Target, a Mutator family transposase from Streptococcus (possibly one domain of it): MTDGFKGLEQIISQAYSLAKPQRCLIYISRNLASKVKRADRAVILEQFKTIYRAENLEMAVQALEDFIAEWKPKYRKVWRILIIF

Starting design, a 91-residue minibinder: SHNAGQITAAQRLRALSEFESESDIQDFVDDLSDGESRRALGNALEMEVIFDNMIRVAKKMKSSKKRKKYLRQIRRLRRKNRILIKKIRAK

This is the structural model for those sequences.
Amino acid sequence: MTDGFKGLEQIISQAYSLAKPQRCLIYISRNLASKVKRADRAVILEQFKTIYRAENLEMAVQALEDFIAEWKPKYRKVWRILIIF
Amino acid sequence: SHNAGQITAAQRLRALSEFESESDIQDFVDDLSDGESRRALGNALEMEVIFDNMIRVAKKMKSSKKRKKYLRQIRRLRRKNRILIKKIRAK
Repeated sequence: MTDGFKGLEQIISQAYSLAKPQRCLIYISRNLASKVKRADRAVILEQFKTIYRAENLEMAVQALEDFIAEWKPKYRKVWRILIIF
Repeated sequence: SHNAGQITAAQRLRALSEFESESDIQDFVDDLSDGESRRALGNALEMEVIFDNMIRVAKKMKSSKKRKKYLRQIRRLRRKNRILIKKIRAK
């Protein structure tokens, strides 16, 4: 893992302060379910949703890193959903 | 802040950081379905606007050391995004 993302939170926040892109969590849920075993589906989906429930961007980034660290050992390419959706 | 757009941008930047080579990007693109390719291309084009804004913000930083550090980080990610766009379009 590179250090190419660390410390960018404030720049992202300033660069994006006026925009509110639409994001369909139902669509993400369907695509995530198709890529993971049924036993993991509810847990991984709920953890993914918690990223968007964070109180601020810094906490959301921490939740994002926790999500990747939890699931990448079992689903090596779990991060790919972040580019597609 | 409860800004879904900022969170989405952060997620895409984090995913771009996973690519360590142009070969990694090619492998990712080769595995995309047609629907996934269209979605990923649209997302990557949206990110070009975000990169423009991030570079603009970073260029205004008063600390020369921080300004150079962040511009290097942002440009490295942007290069990966541009390679991604090129490879998706070449499919």

The site is largely helical and hydrophobic. Binder helix 1 lies against target F5, I12, Y52, L64 and L82, and helix 2 meets target R80, I83 and I84. Helices 3 and 4 cover target I11, while target E65, K72, K77 and R80 supply salt bridges.

No binder here has been made or assayed, and all structures and binding effects are predictions. Each trial modifies the baseline, the best design so far, and its substitutions carry forward only if they improve on it.

## Trial 1

S1L+F28P yields a binder predicted to grip the target less firmly than the baseline. Binder F28 rests on target R80, I83 and I84, whereas proline reaches only R80 and I81. Losing the aromatic ring and placing proline in helix 2 are likely costs, although L1, which finds no stable partner, is not assessed separately.

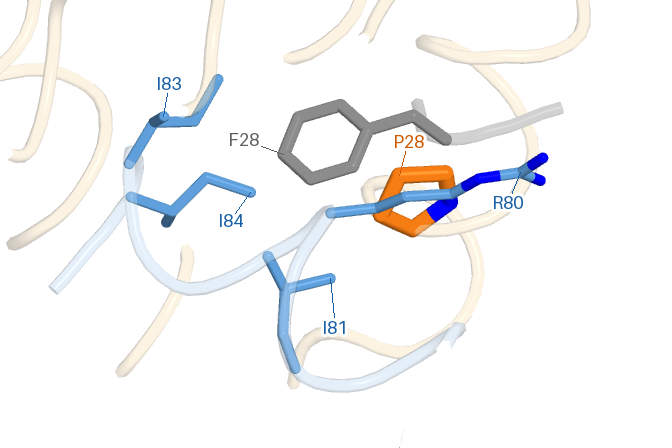
F28P beside target R80, I81, I83 and I84, with the old side chain gray, the new one orange and target residues blue. Dashes in these pictures mark polar contacts in a single prediction; some don't hold up in repeat predictions, and the text doesn't count them.

## Trial 2

The computed reading of L13N+E18K+D31N is a large loss in affinity. Binder L13 normally covers target F5 and I12, E18 pairs with target K72, and D31 with target K77 and R80. The variant cannot be placed reliably, but it plausibly suffers from reduced hydrophobic cover and the loss of two acids facing basic residues.

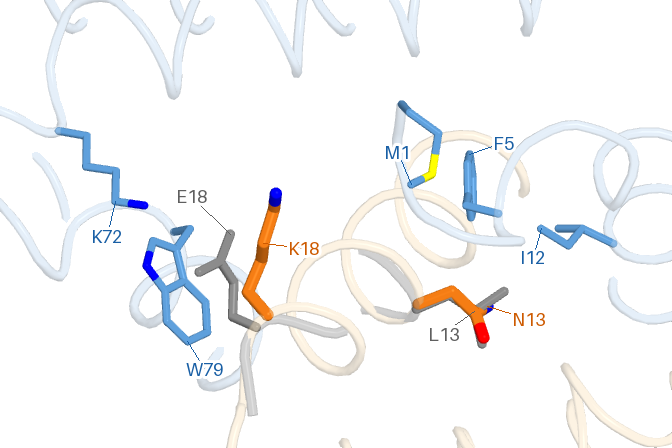
L13N and E18K near target F5, I12, K72 and W79.

## Trial 3

The binder is altered by S1D+I7L+E18W, and its predicted grip loosens greatly. In the baseline, binder I7 sits against target Y52 and A60, and S1 only grazes the surface. Tryptophan cannot reproduce the salt bridge from binder E18 to target K72, though without a dependable model of the complex the cause stays uncertain.

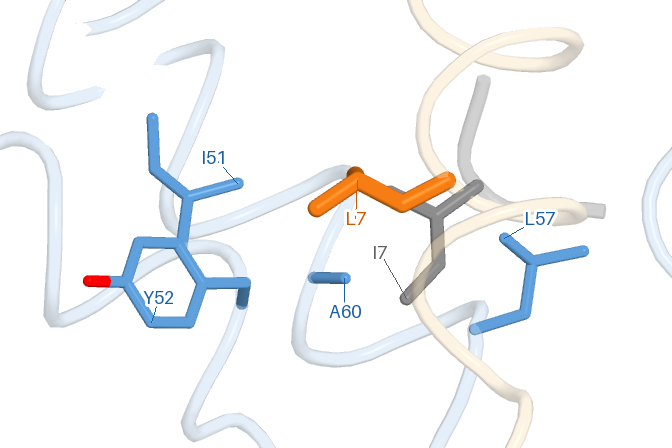
I7L near target I51, Y52, L57 and A60.

## Trial 4

Introducing G5Y+I7L is expected to lower binding. Binder Y5 reaches target Y16 and K20, where glycine made little contact, and L7 trades target A60 for I51 while keeping Y52. Binder A4, T8 and Q11 each lose an interaction with target Y52, suggesting that helix 1 seats less well.

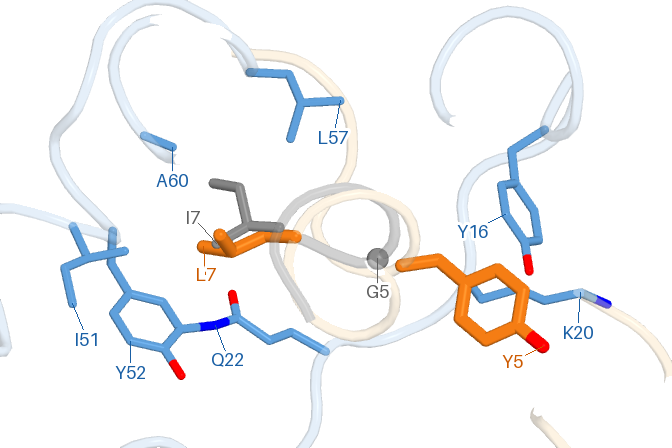
I7L and G5Y among target Y16, K20, I51, Y52 and A60.

## Trial 5

For E18A+A40H, predicted binding deteriorates sharply relative to the baseline. Alanine removes the binder side chain that pairs with target K72 and leans on W79. Histidine adds bulk where binder A40 skims target I83 and I84. Either could be responsible, and no reliable bound arrangement emerges.

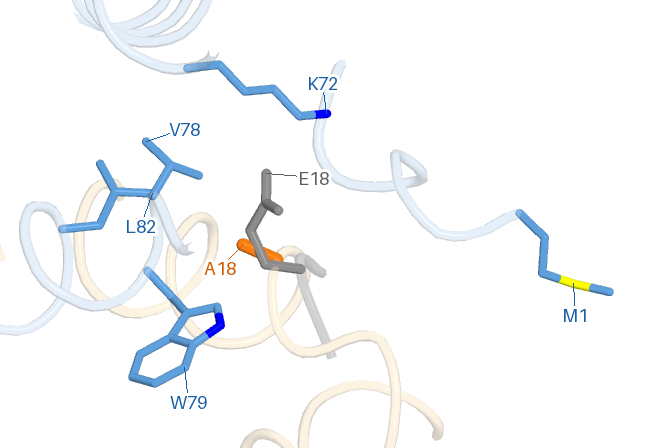
E18A near target K72, W79 and L82.

## Trial 6

E36S+A40E+A58L yields a binder predicted to hold the target far less firmly. Binder E36 ordinarily pairs with target K35 and touches I84, while both alanines lie at the edge of hydrophobic target surface. Losing that pair and putting a charge beside target I83 and I84 may both hurt, but the variant's placement is too uncertain to tell.

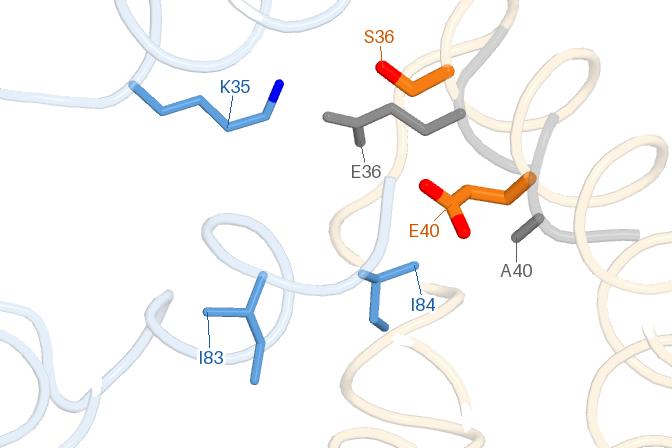
A40E and E36S near target K35, I83 and I84.

## Trial 7

The prediction for N3L+T8I is probably no real difference in affinity. Binder L3 gains contact with target N56 and L57, where asparagine had only glancing contacts elsewhere. Binder I8 replaces a hydrogen bond to target Y52 with nonpolar contact, and binder A4 leaves that tyrosine. Gains and losses may cancel, and the baseline stands.

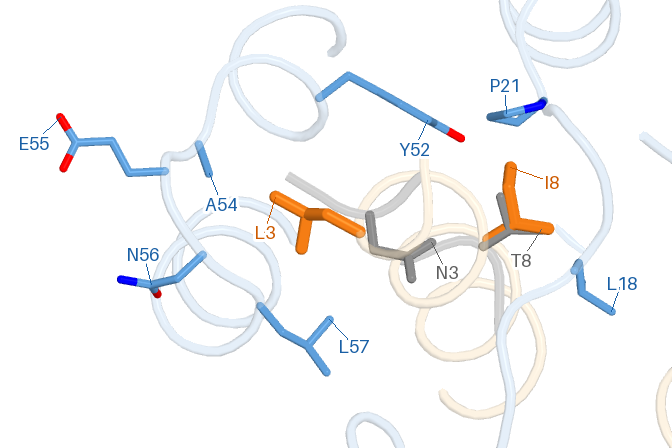
T8I and N3L near target Y52, N56 and L57.

## Trial 8

With A9V+E18D, the binder's modelled grip tightens. Binder A9 touched target Y16, whereas the larger valine meets I12 and P21, both suitable nonpolar partners. Binder D18 keeps the salt bridge to target K72 and adds one to R80, along with a backbone hydrogen bond. Binder L16 also gains target I83, although T8 loses its hydrogen bond to target Y52. Neither substitution is isolated, and both enter the baseline.

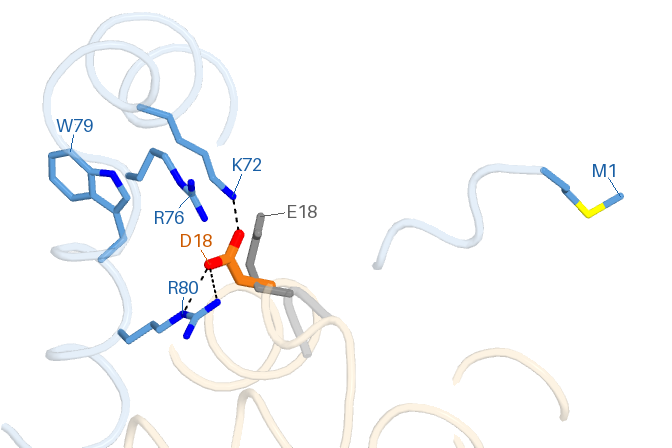
E18D near target K72, W79 and R80.

## Trial 9

Introducing T8L+Y70S is predicted to lower binding. Binder position 8 moves from target R23 to F85, and binder Q11 loses its hydrogen bond to R23. In helix 4, binder Y70 covers target L8 and I11, which serine scarcely reaches. Uncovering that patch is a plausible cost, though the two effects cannot be separated.

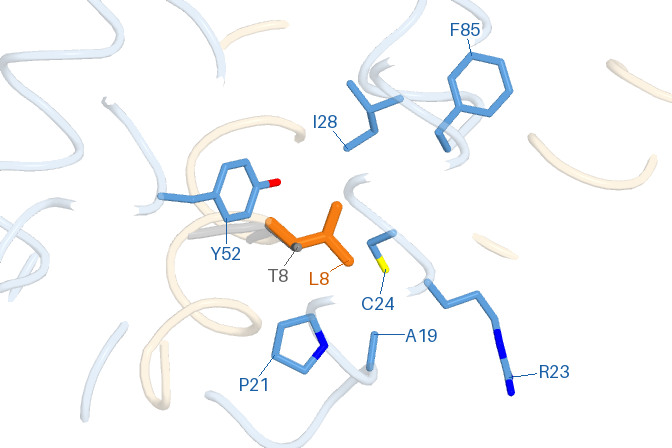
T8L near target P21, R23, C24 and F85.

## Trial 10

For T8L+Q11M+D18E, computed binding improves over the baseline. Binder L8 now lies against target L18, P21 and C24. Binder M11 gives up the glutamine's hydrogen bonds to target R23 and Y52, but keeps F48, L64 and L82 and adds L25 and I51. A flexible nonpolar side chain seems well matched to this pocket.

Restored binder E18 pairs with target K72 and touches W79, relinquishing R80. T8L also appears in the weaker variant of trial 9, so its own contribution is unresolved. All three substitutions carry forward, together with V9.

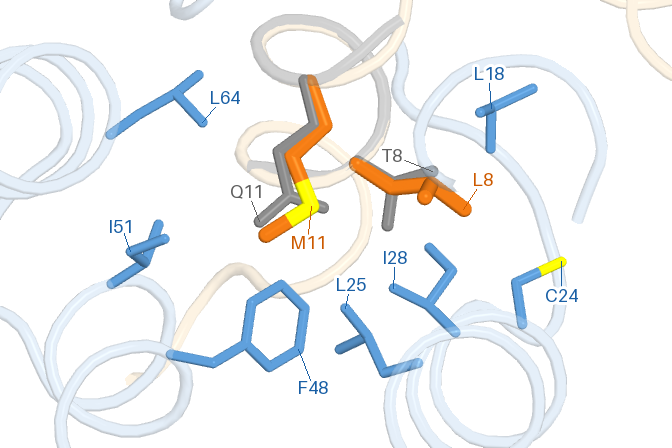
Q11M and T8L among target L18, C24, L25, F48, I51 and L64.

## Trial 11

V9A+L16W+R39F yields a binder expected to grip far less firmly than the baseline. Binder V9 contacts target I12 and L18, whereas alanine only brushes I12. Binder W16 gains no partner beyond target I83. Binder F39 stays on target Y27 and F85 and adds I84, but loses the arginine's hydrogen bond to the F85 backbone. Poorer helix 1 packing and the missing bond may both contribute.

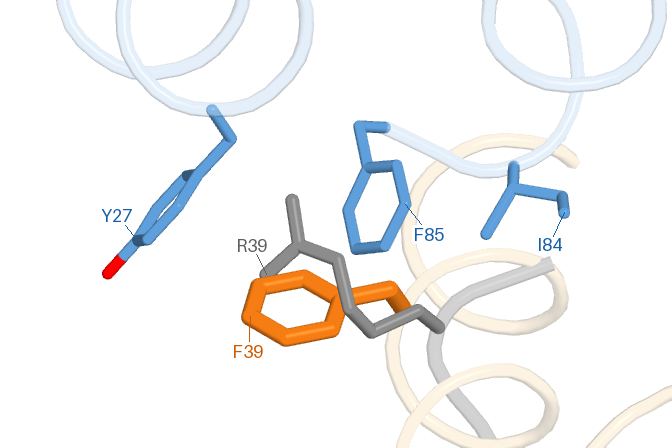
R39F beside target Y27, I84 and F85.

## Trial 12

G5D+L32F reads as a loss in predicted affinity. Binder D5 meets target Y16 and P21, placing a charge on largely nonpolar surface that glycine hardly engaged. Binder F32 simply retains target I84. Binder R12, A15 and L16 lose interactions with target L82 or I83, which suggests a disturbance along helix 1.

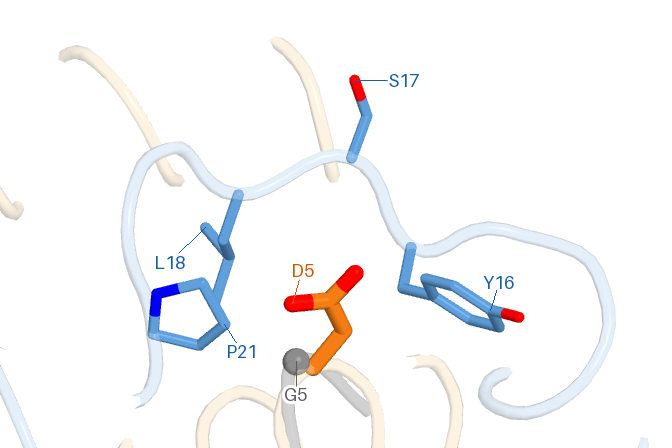
G5D near target Y16, S17, L18 and P21.

## Trial 13

The binder is altered by L8A+L16M, which loosens its computed grip. Binder M16 keeps the contact with target I83, but A8 abandons target L18, P21 and C24 and only skims L25. The lost leucine packing is the likelier explanation, although it is not isolated.

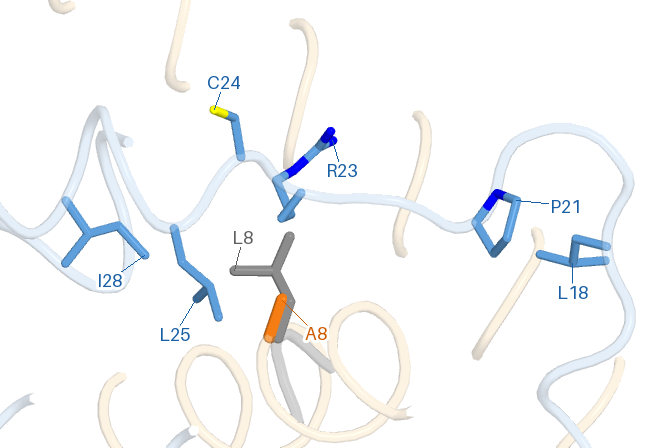
L8A near target L18, P21, C24 and L25.

## Trial 14

Introducing A40P+A58K is predicted to lower binding substantially. Binder P40 loses the alanine's slight contact with target I83 and I84, and K58 brings a charged side chain against target I11. The binder shifts, and its Q6 loses a hydrogen bond to the target S13 backbone. Proline may distort helix 3, with effects across the interface.

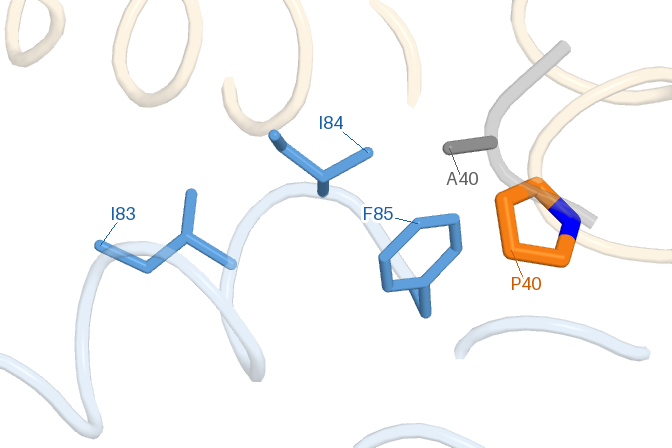
A40P near target I83, I84 and F85.

## Trial 15

For Y70S+Q73T, modelled binding deteriorates. Serine again gives up most of binder Y70's contact with target L8 and I11. Binder T73 touches target G4 but lacks the glutamine's hydrogen bonds to the G4 and K6 backbone. Both side chains appear too short to anchor helix 4 as before.

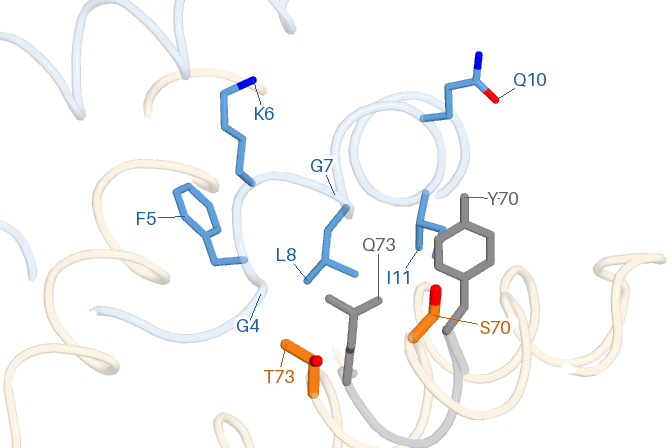
Q73T and Y70S near target G4, K6, L8 and I11.

## Trial 16

L32F+Q73L yields a binder predicted to hold the target less firmly. Binder F32 again meets only target I84. Binder L73 contacts target G4 and L8, but its side chain cannot form hydrogen bonds. Together with trial 15, this suggests a role for the glutamine amide, though L32F is also shared with another weakened variant.

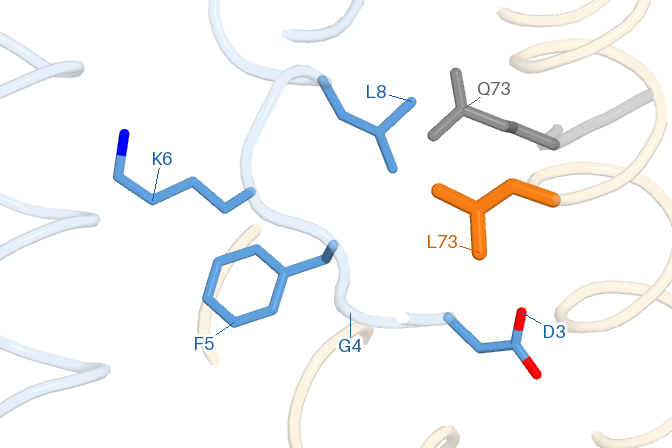
Q73L near target G4, K6 and L8.

## Final design and target preferences

The best design comes from trial 10: SHNAGQILVAMRLRALSEFESESDIQDFVDDLSDGESRRALGNALEMEVIFDNMIRVAKKMKSSKKRKKYLRQIRRLRRKNRILIKKIRAK

It differs from the start by T8L+A9V+Q11M, position 18 having returned to glutamate. It is predicted to bind far better than the starting design, and its interface is modelled with confidence.

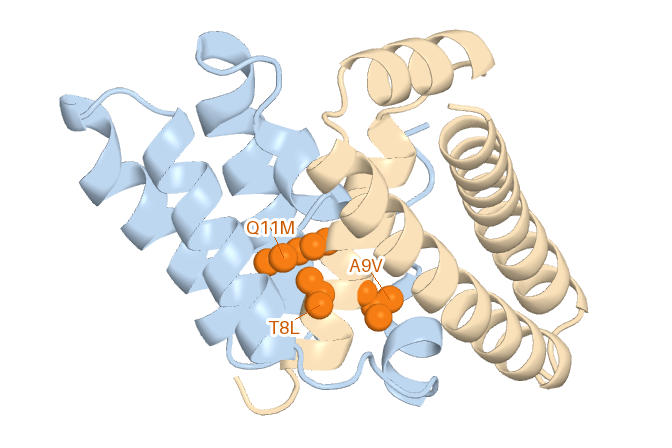
The whole final complex, with the target pale blue, the binder pale orange and the side chains of T8L+A9V+Q11M as orange spheres.

The predictions favor a continuous hydrophobic face on binder helix 1. Leucine at position 8 covers target L18, P21 and C24, valine at 9 meets target I12 and L18, and methionine at 11 occupies the pocket of target L25, F48, I51, L64 and L82. Binder I7 and L13 extend this face, while the aromatic F28 and Y70 cover the patches around target I83 and I11, respectively.

Around this core, the favored designs keep an acid at binder position 18 for target K72, with either glutamate or aspartate serving. They also retain binder R39 and Q73, whose long polar side chains reach the target backbone.

Because every trial combines substitutions, these assignments remain inferences. On that basis, the predictions disfavor proline within the binder's helices, small side chains at positions 8, 9 and 70, removal of the acid at 18, new charges against hydrophobic target surface, and added bulk that finds no new partner.